# An antibody Fv against a staphylococcal insulinase family protein

A surface that mixes greasy and polar groups poses a double problem. A binder must cover the hydrocarbon closely enough to displace water, yet give each charge or amide that it buries a new partner. The site considered here was such a surface, formed by helix, strand and loop residues of an insulinase family protein from Staphylococcus pseudintermedius.

The target sequence, possibly a single domain of the protein, was: MKVTKLFYADLDQNLYNLFQNEIKVTYFNKSDSYINQIKAVVNIGGYQYQTGAAHFIEHLKFWKENNNLYDLMNYFGTIMNANTTEYETNFLLYCSKENTVSTLTNFTSYLLNHSYTIEEFNKEKKIILNEVKGYHSILVDENEKLEYVKKIIGDENQINDISKRYLENLSSICYQKRNS

The starting antibody Fv was: VH: EVQLVESGPALVKPTQTLTLTCSFSGFSLSTSGIRVSWIRQPPGKALEWLALILSFQDTDYITYSSSLKTRLTISKDTSKSQVVLTMTNMDPVDTATYYCARLGGRGPHEQGTFGLWGRGTLVTVSS VL: QPVLTQPPSASGTPGQRVTISCSGSSSDGEILGISWYQQVPGTAPKLLIYGNSFRPSGVPDRFSGSKSATSASLAISGLQSEDEADYYCAARDLSNGNTWVFGGGTKLTVL

Structure prediction before any mutation:
Amino acid sequence: MKVTKLFYADLDQNLYNLFQNEIKVTYFNKSDSYINQIKAVVNIGGYQYQTGAAHFIEHLKFWKENNNLYDLMNYFGTIMNANTTEYETNFLLYCSKENTVSTLTNFTSYLLNHSYTIEEFNKEKKIILNEVKGYHSILVDENEKLEYVKKIIGDENQINDISKRYLENLSSICYQKRNS
Amino acid sequence: EVQLVESGPALVKPTQTLTLTCSFSGFSLSTSGIRVSWIRQPPGKALEWLALILSFQDTDYITYSSSLKTRLTISKDTSKSQVVLTMTNMDPVDTATYYCARLGGRGPHEQGTFGLWGRGTLVTVSS
Amino acid sequence: QPVLTQPPSASGTPGQRVTISCSGSSSDGEILGISWYQQVPGTAPKLLIYGNSFRPSGVPDRFSGSKSATSASLAISGLQSEDEADYYCAARDLSNGNTWVFGGGTKLTVL
């Protein structure tokens, strides 16, 4: 009870004060469920900057100091999804009510990390390049999906032209705390 | 590359305690920690999840099947790259193939999936 | 705790499309993280579909998955004789402290 009270007051106020206009976090508490849903929306999408950059940053947000956020979320029993659209990056989390504070605390620490090792960068680059090949093989008959992939994810040349330093700088701009 | 091998007795008498070992090899285990689950399958029947151990940054998280939790203990031996399952008070209905499997942890949709399985070990509970 | 219900059997002829359903029943009313496993008799299960619709490397693209809030489907197009196997859906149950439930399995026969 005391933890739950601190969670609601502290979480809602601190998140909205820290992430106004750049990161919007919405929290859903279903009365008949042991599961909370958290949605984070960041105003960075595939159409706003160098092609492929927003989506690449989305992948990098799962790394901090050689630790992967999916490993940590498995520890908390949290399920995460993310996607990059034309103008937004979305994160959706499903977690137990008892692990919500831990989930959100760690999730936000990864979103606010803007420094990545060359190993992390190269791992995610390889994954993204494989995603591009996969989309090509299954989207032959769907030109709209192919154009979407090209504009959001980029092609092989565009992905290979993206520098780690560029992404780190862009991350620090788009995933920043609010300046009072 | 990670591989999983189950080992343990093929035959156990009723009331005895079963001890199963999942041995794994994989250069990357120190960076990902242990993510091992036990799943069993009685002959001709469905899969039944038993237990999970997750190790991450010196912290372990353990869960058990609610119906069997009083009989199950899962533990790790990181020096041997092993996970051990103990099941007490064995009964003929516990005759099954026992699998260890690795829980997926990397990638946006691999969470909560068992992507790597051992070959399984048949345990028969009979007098 | 959710219960995942699958038809006990399904069948098709080579070249046909077959769909296997997986429907959930729980006090929470939602299935999270559906995966599908193929088990050829006498072998260990193999991950076929993860994250509702994604295929691991080495799984043919004739296998596809989809999901609604309370149900999931595995579809096999261009059915082949080697697809004859048992198929299980599975889901994570966060309400029970991060546990898993398997469906009862569907035996697919290729006629």
């Amino acid at each position: 009870m005391k933890v739950t009270k601190l969670f609601y007051a502290d979480l809602d106020q601190n998140l909205y004060n820290l992430f106004q206009n750049e990161i919007k976090v919405t929290y859903f508490n279903k009365s008949d469920s042991y599961i909370n849903q958290i949605k984070a929306v960041v105003n960075i999408g595939g159409y706003q900057y160098q092609t492929g950059a927003a989506h690449f940053i989305e992948h990098l947000k799962f790394w901090k100091e050689n630790n992967n956020l999916y490993d940590l979320m498995n520890y908390f029993g949290t399920i995460m999804n993310a996607n990059t659209t034309e103008y937004e990056t979305n994160f959706l989390l499903y977690c137990s009510k008892e692990n919500t504070v831990s989930t959100l605390t760690n999730f936000t620490s990864y979103l606010l990390n803007h420094s990545y090792t060359i190993e992390e960068f190269n791992k995610e680059k390889k994954i993204i390049l494989n995603e591009v090949k996969g989309y090509h093989s299954i989207l032959v008959d769907e030109n709209e999906k192919l154009e979407y992939v090209k504009k959001i994810i980029g092609d092989e040349n565009q992905i290979n032209d993206i520098s780690k330093r560029y992404l780190e700088n862009l991350s620090s701009i788009c995933y920043q705390k609010r300046n009072s | 590359e990670v591989q999983l091998v189950e080992s343990g007795p093929a035959l156990v008498k009723p009331t005895q305690t079963l001890t199963l070992t999942c041995s794994f090899s994989g250069f990357s285990l120190s960076t990902s920690g242990i993510r091992v689950s036990w799943i069993r399958q009685p002959p001709g029947k469905a899969l039944e999840w038993l237990a999970l151990i997750l190790s991450f940054q010196d912290t372990d998280y353990i869960t058990y099947s609610s119906s069997l939790k009083t009989r199950l203990t899962i533990s790790k031996d990181t020096s041997k790259s092993q996970v051990v399952l103990t099941m007490t008070n064995m009964d003929p209905v516990d005759t099954a193939t026992y699998y260890c499997a690795r829980l997926g942890g990397r990638g946006p949709h691999e969470q909560g999936t068992f992507g790597l399985w051992g070959r399984g070990t048949l345990v028969t509970v009979s007098s | 705790q959710p219960v995942l219900t699958q038809p006990p059997s399904a069948s098709g002829t080579p070249g046909q499309r077959v769909t296997i359903s997986c429907s959930g029943s729980s006090s929470d009313g939602e299935i999270l993280g559906i995966s599908w496993y193929q088990q050829v008799p006498g072998t260990a299960p193999k991950l076929l579909i993860y994250g509702n619709s994604f295929r691991p490397s080495g799984v043919p693209d004739r296998f596809s998955g989809s999901k609604s809030a309370t149900s999931a489907s595995l579809a096999i197009s261009g059915l082949q004789s080697e697809d004859e196997a048992d198929y299980y859906c599975a889901a994570r149950d966060l309400s029970n402290g991060n546990t898993w439930v398997f469906g009862g399995g569907t035996k697919l026969t290729v006629l």

Residues are numbered sequentially along each chain, without a standard antibody scheme. All structures were computed, and every statement about binding is a prediction drawn from a modelled interface rather than a measurement. Each variant was built on, and compared with, the best design up to that point, called the parent sequence. The starting Fv could not be placed reliably on the target.

## Heavy-chain S32N, Q111F and G112S

Together, heavy-chain S32N in CDR-H1 and Q111F and G112S in CDR-H3 probably left the Fv binding less tightly. They added an amide, an aromatic ring and a hydroxyl, and removed the amide of Gln111. Neither design had a reliable orientation on the target, so contacts could not explain the loss.

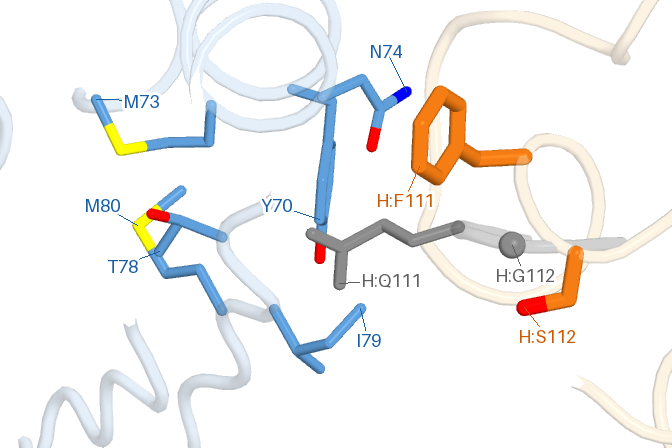
Heavy-chain Q111F and G112S are shown with target Tyr70, Asn74 and Met80, with old side chains in gray, new ones in orange and target residues in blue. Throughout, dashed lines are the polar contacts of just the one model drawn; only those that persist from model to model count as bonds in the text.

## Heavy-chain L103M with light-chain R92E and S95M

Following heavy-chain L103M in CDR-H3 and light-chain R92E and S95M in CDR-L3, the Fv was expected to bind about as tightly as the parent sequence. Despite a charge reversal and two flexible methionines, its placement remained uncertain. The variant was set aside.

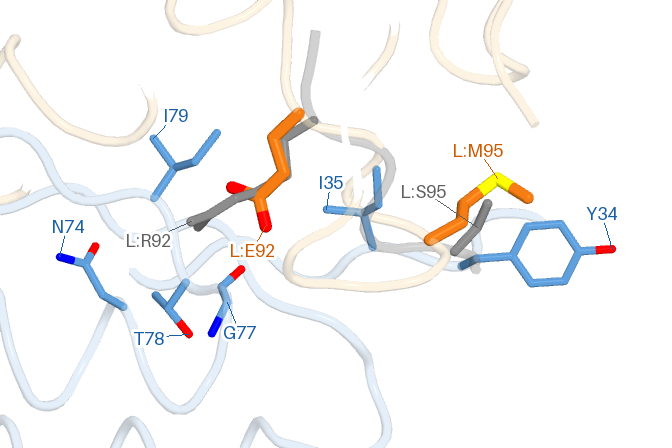
Light-chain R92E and S95M are shown with target Tyr34, Ile35 and Ile79.

## Heavy-chain L103R

Variant L103R, in heavy-chain CDR-H3, gave a predicted loss of affinity. Arginine put a strongly hydrated charge where a hydrocarbon had been, but without a dependable model of the complex the cause stayed unknown.

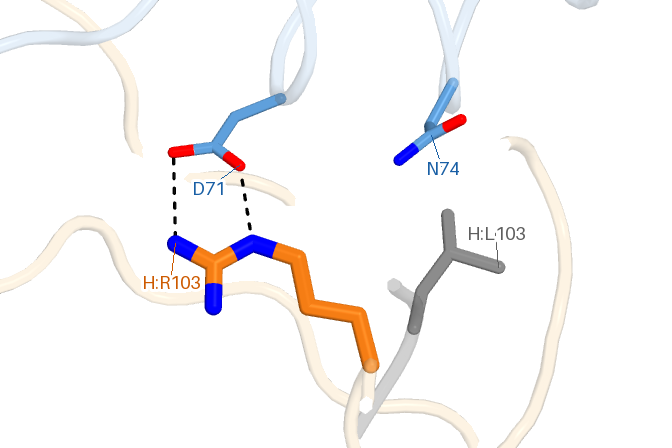
Heavy-chain L103R is shown with target Asp71 and Asn74, the old binder overlaid on the new pose.

## Heavy-chain Q111L

Heavy-chain Q111L probably weakened binding. Like the earlier phenylalanine at this CDR-H3 position, leucine could not form side-chain hydrogen bonds. That hinted at a use for the glutamine amide, although there were still no trustworthy contacts to support the idea.

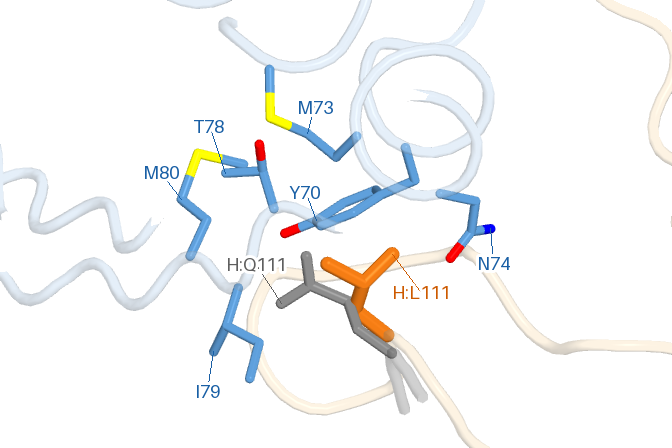
Heavy-chain Q111L is shown with target Tyr70, Asn74, Thr78 and Met80.

## Heavy-chain G105Y with light-chain G33R and L94A

With heavy-chain G105Y in CDR-H3, light-chain G33R in CDR-L1 and light-chain L94A in CDR-L3, the Fv was expected to bind less tightly. Two glycines became bulky residues and a leucine was shortened. The complex remained ill defined, and no single replacement could be blamed.

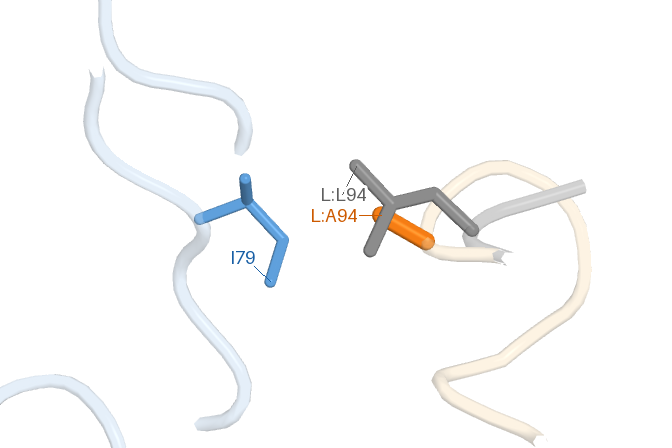
Light-chain L94A is shown with target Ile79, the old binder overlaid on the new pose.

## Light-chain G97L

Variant G97L, in light-chain CDR-L3, gave a large predicted gain in affinity. The Fv now took up a defined position, with the new leucine lying against target Ile35, Gly77 and Cys95. Glycine had offered no side chain, whereas branched hydrocarbon suited these nonpolar neighbours, and a target glycine allows close approach. Covering this patch plausibly anchored the complex. The variant became the parent sequence.

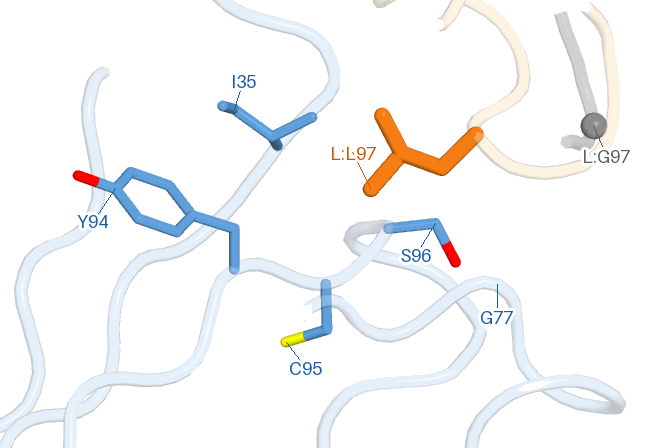
Light-chain G97L is shown with target Ile35, Gly77 and Cys95, the old binder overlaid on the new pose.

## Heavy-chain F56Y with light-chain G33Q

Heavy-chain F56Y in CDR-H2 and light-chain G33Q in CDR-L1 probably tightened binding. Phe56 had rested on target Asn67 and Asp71, while tyrosine lay along the helix at Asp71, Leu72 and Tyr75. Its ring thus met nonpolar partners, and its hydroxyl may have suited the partly polar surroundings.

Light-chain Gln33 only grazed target Ile79, where glycine had made no lasting contact, and light-chain Leu32 gained packing with target Ile35. Neither replacement was tested alone, and both were carried forward.

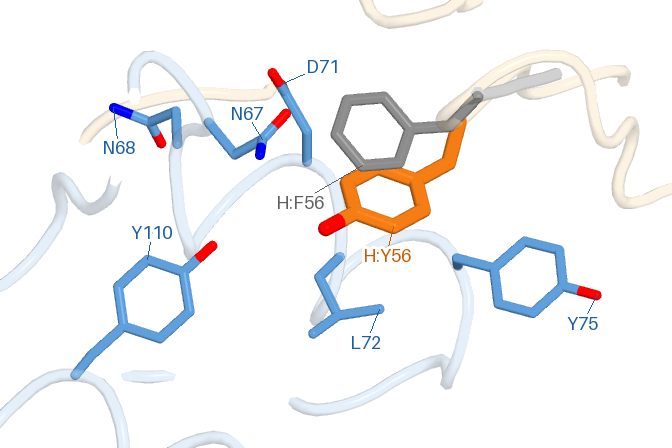
Heavy-chain F56Y is shown with target Asn67, Asp71, Leu72 and Tyr75.

## Heavy-chain G107S

After heavy-chain G107S in CDR-H3, weaker binding was predicted. Serine, like glycine, merely brushed target Tyr70. Although heavy-chain Arg106 gained packing with target Asp71, hydrogen bonds were lost from heavy-chain Gln57 to target Asn67 and from the heavy-chain Gly105 backbone to target Asn74. Serine may have shifted the loop while adding no useful contact of its own.

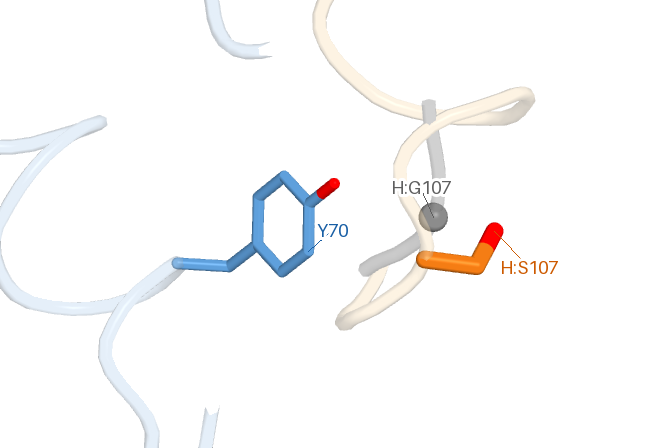
Heavy-chain G107S is shown with target Tyr70.

## Light-chain L94P

Variant L94P, in light-chain CDR-L3, left predicted affinity about level. Both residues sat at the fringe of target Tyr34 and Ile35, so the leucine apparently contributed little. Heavy-chain Leu54 lost its packing with target Asn74, and light-chain Leu32 with target Ile35, without evident cost. The parent sequence was retained.

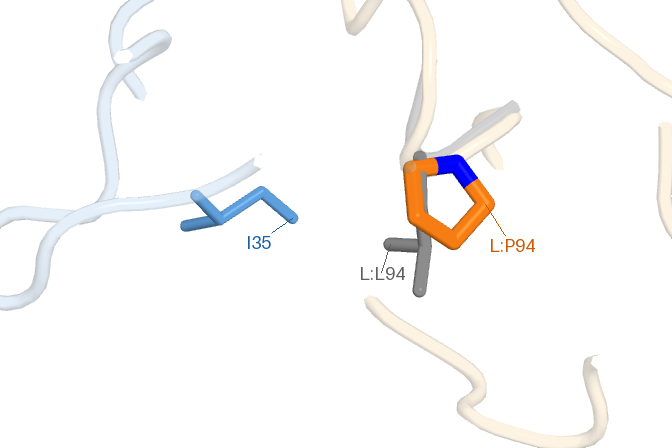
Light-chain L94P is shown with target Ile35.

## Heavy-chain R106Y

Heavy-chain R106Y in CDR-H3 probably left the Fv binding far less tightly. Arginine had lain against target Asn68 and Tyr70 and formed a salt bridge with Asp71. Tyrosine contacted target Trp63, Asn68 and Lys123, but had no charge to offer the carboxylate.

Heavy-chain Gln57 lost its hydrogen bond to target Asn67, and heavy-chain Gly105 and Gln111 lost theirs to target Asn74. New contacts from heavy-chain Leu103 and Gly104 to target Asn74, and from Gln111 to target Ile79, evidently did not compensate. The arginine seemed both to pair a charge and to hold its loop in register.

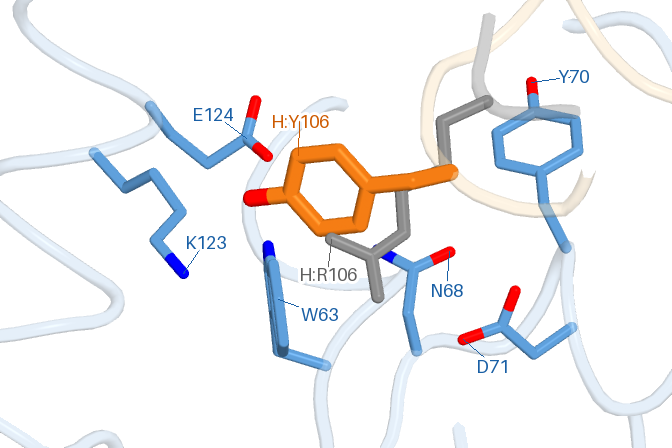
Heavy-chain R106Y is shown with target Trp63, Asn68, Tyr70, Asp71 and Lys123.

## Heavy-chain P108M

Following heavy-chain P108M in CDR-H3, the Fv was expected to bind less tightly. Proline had touched target Asn81, whereas methionine lay against target Tyr70 and Ala82 and made a backbone hydrogen bond to Tyr70. Light-chain Leu32 left target Ile35, but that had also happened harmlessly with L94P. The contacts therefore did not explain the loss, and a richer local interface proved no guarantee of a better design.

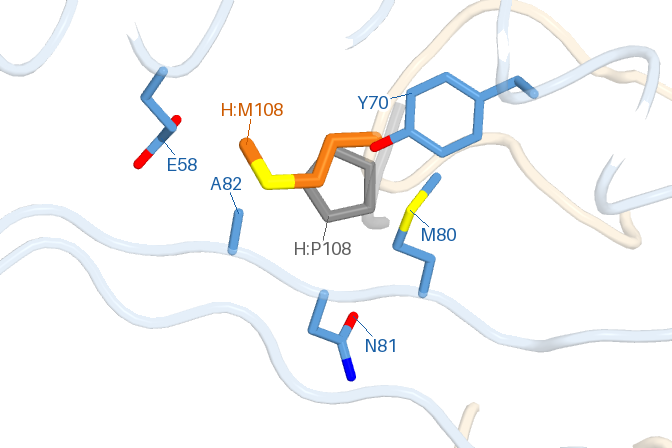
Heavy-chain P108M is shown with target Tyr70, Asn81 and Ala82.

## Heavy-chain L54G and G105P with light-chain L94P

The variant combining heavy-chain L54G in CDR-H2, heavy-chain G105P in CDR-H3 and light-chain L94P gave a predicted gain in affinity. Heavy-chain Leu54 had leaned on target Asn74, and the Gly105 backbone had hydrogen-bonded to it. Neither new residue kept a lasting contact, but heavy-chain Arg35 and Tyr61 now met Asn74. Light-chain Pro94 remained peripheral. The hydrogen bond from heavy-chain Gln57 to target Asn67 disappeared, as did packing between light-chain Leu32 and target Ile35.

Removing the heavy-chain leucine may have made room around target Asn74, and proline may have stiffened CDR-H3. Since L94P alone had been neutral, the heavy-chain pair probably mattered, though their effects could not be separated. All three replacements entered the parent sequence.

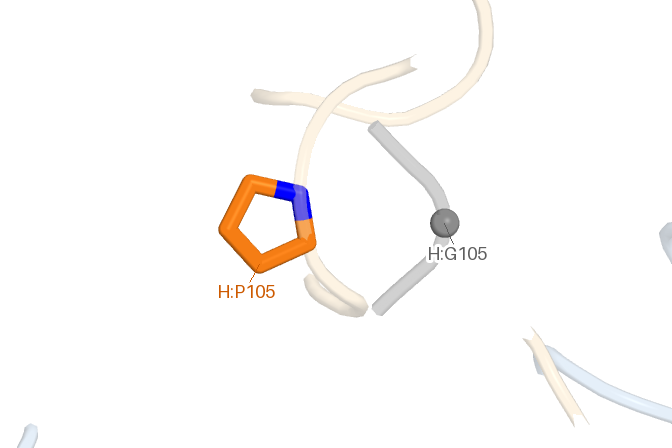
Heavy-chain G105P is shown with the old binder overlaid on the new pose and no target residue near enough to draw.

## Heavy-chain Q57N

Heavy-chain Q57N in CDR-H2 probably left binding much as it was. Glutamine by now only skimmed target Asn67, and the shorter amide fell out of reach, so little was given up. Light-chain Leu32 and Gln33 gained packing with target Ile35 and Ile79, respectively, without a clear benefit. The replacement was not kept.

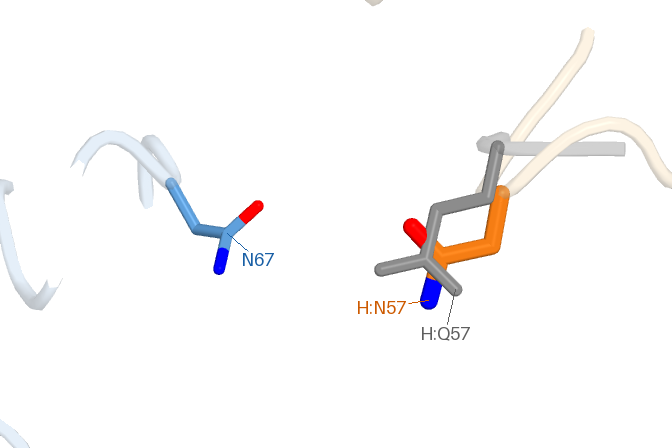
Heavy-chain Q57N is shown with target Asn67.

## Heavy-chain T59L

With heavy-chain T59L in CDR-H2, binding was expected to match that of the parent sequence. Threonine had made glancing contact with target Tyr75, and leucine found no steady partner. At target Ile79, light-chain Gln33 gained packing while light-chain Leu97 lost it. Extra hydrocarbon apparently achieved nothing without a surface to cover, and threonine stayed.

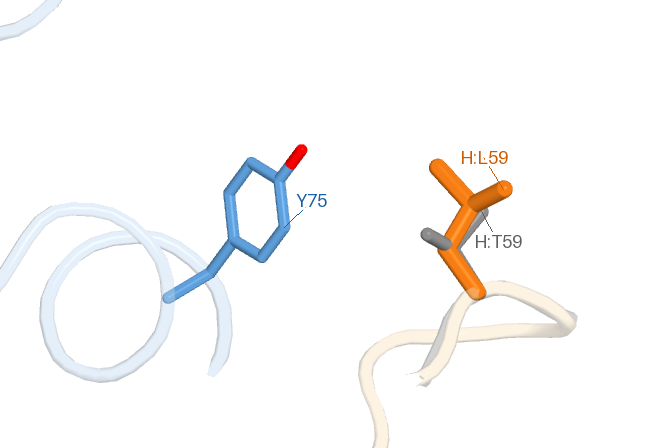
Heavy-chain T59L is shown with target Tyr75.

## Heavy-chain G33Y and G107Y

The variant with heavy-chain G33Y in CDR-H1 and G107Y in CDR-H3 showed predicted parity in affinity. Position 33 remained at the edge of target Asp71, while position 107 exchanged slight contact with target Tyr70 for packing with Ile127. That contact may have offset a cost of replacing glycine, which would fit the earlier loss with serine, though the paired replacements left this uncertain. Neither was kept.

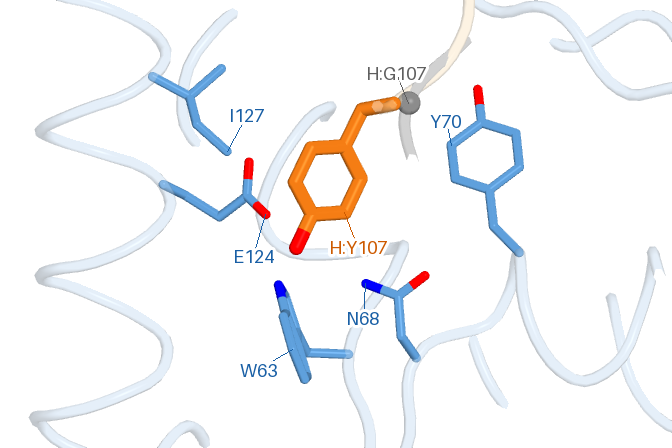
Heavy-chain G107Y is shown with target Tyr70 and Ile127.

## Heavy-chain P108D

Heavy-chain P108D probably left the Fv binding about as tightly. Proline, which in this parent sequence rested on target Tyr70, gave way to an aspartate with no steady contact. Heavy-chain Arg106 left target Asn68 and Asp71, packed against Phe62 and formed a salt bridge with Glu124. Light-chain Gln33 also gained packing with target Ile79. Exchanging one acidic partner for another may have preserved the arginine's contribution. Proline was retained.

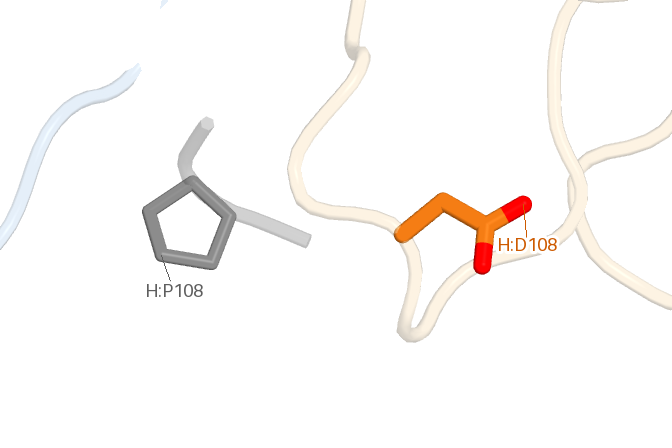
Heavy-chain P108D is shown with the old binder overlaid on the new pose and no target residue within drawing range.

## Light-chain L32M

Following light-chain L32M in CDR-L1, little change in binding was predicted. Leucine had packed against target Ile79 and Tyr94, whereas methionine only brushed Ile35 and Ile79. Heavy-chain Gln111 also lost its hydrogen bond to the target Met80 backbone. However, light-chain Ser27 gained a hydrogen bond to the target Asp32 backbone, and light-chain Asp28 both touched and hydrogen-bonded to target Ser33. Gains and losses apparently balanced, and leucine stayed.

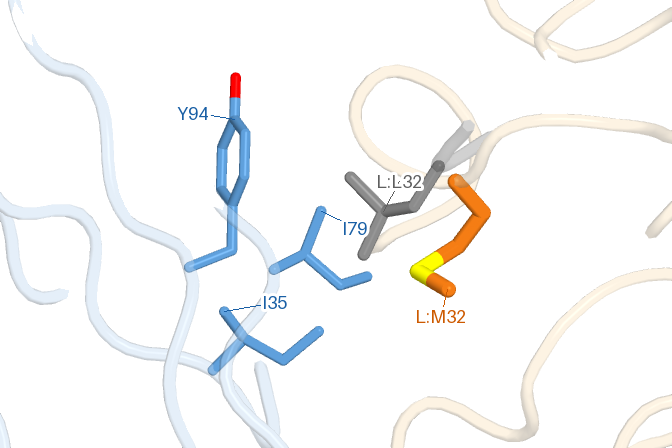
Light-chain L32M is shown with target Ile35, Ile79 and Tyr94.

## The resulting design

The best design carried heavy-chain L54G, F56Y and G105P and light-chain G33Q, L94P and G97L. It was predicted to bind far more tightly than the starting Fv, with moderate confidence in the modelled interface.

Its sequence was: VH: EVQLVESGPALVKPTQTLTLTCSFSGFSLSTSGIRVSWIRQPPGKALEWLALIGSYQDTDYITYSSSLKTRLTISKDTSKSQVVLTMTNMDPVDTATYYCARLGPRGPHEQGTFGLWGRGTLVTVSS VL: QPVLTQPPSASGTPGQRVTISCSGSSSDGEILQISWYQQVPGTAPKLLIYGNSFRPSGVPDRFSGSKSATSASLAISGLQSEDEADYYCAARDPSNLNTWVFGGGTKLTVL

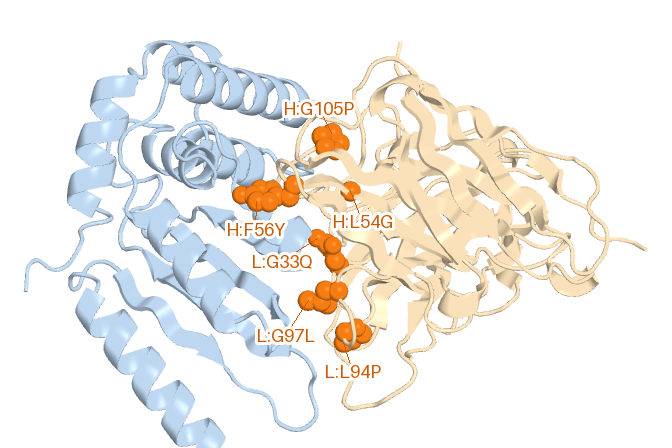
The whole final complex is shown with the target in pale blue, the binder in pale orange and side chains that differ from the start as orange spheres.

## What the target asked of a binder

The predictions favored a branched hydrophobic residue at light-chain 97, covering target Ile35, Gly77, Ile79 and Cys95. They also favored a long cationic side chain at heavy-chain 106, within reach of a target carboxylate, here Asp71. These positions had the clearest evidence from single replacements.

Along the target helix, the favored design placed heavy-chain Tyr56 and Tyr61 against Tyr75, and heavy-chain Arg35 and Tyr61 against Asn74. Amides supplied hydrogen bonds: heavy-chain Gln111 to target Asn74 and the backbone of Thr78 and Met80, and light-chain Asn98 to the Asn74 backbone. Light-chain Leu32 and Arg92 covered target Ile79, Ser95 met target Tyr34, and Glu30 paired with target Lys30. Most of these supporting roles were not tested individually. Heavy-chain Gly54 and Pro105 seemed to help indirectly, and were favored only in combination.

The predictions argued against an aromatic residue at heavy-chain 106 and, less strongly, against serine at 107 or methionine at 108. They also disfavored arginine at heavy-chain 103 and leucine at 111, though only before the complex was well defined. Replacements at the rim, such as those at heavy-chain 57 and 59, made little predicted difference.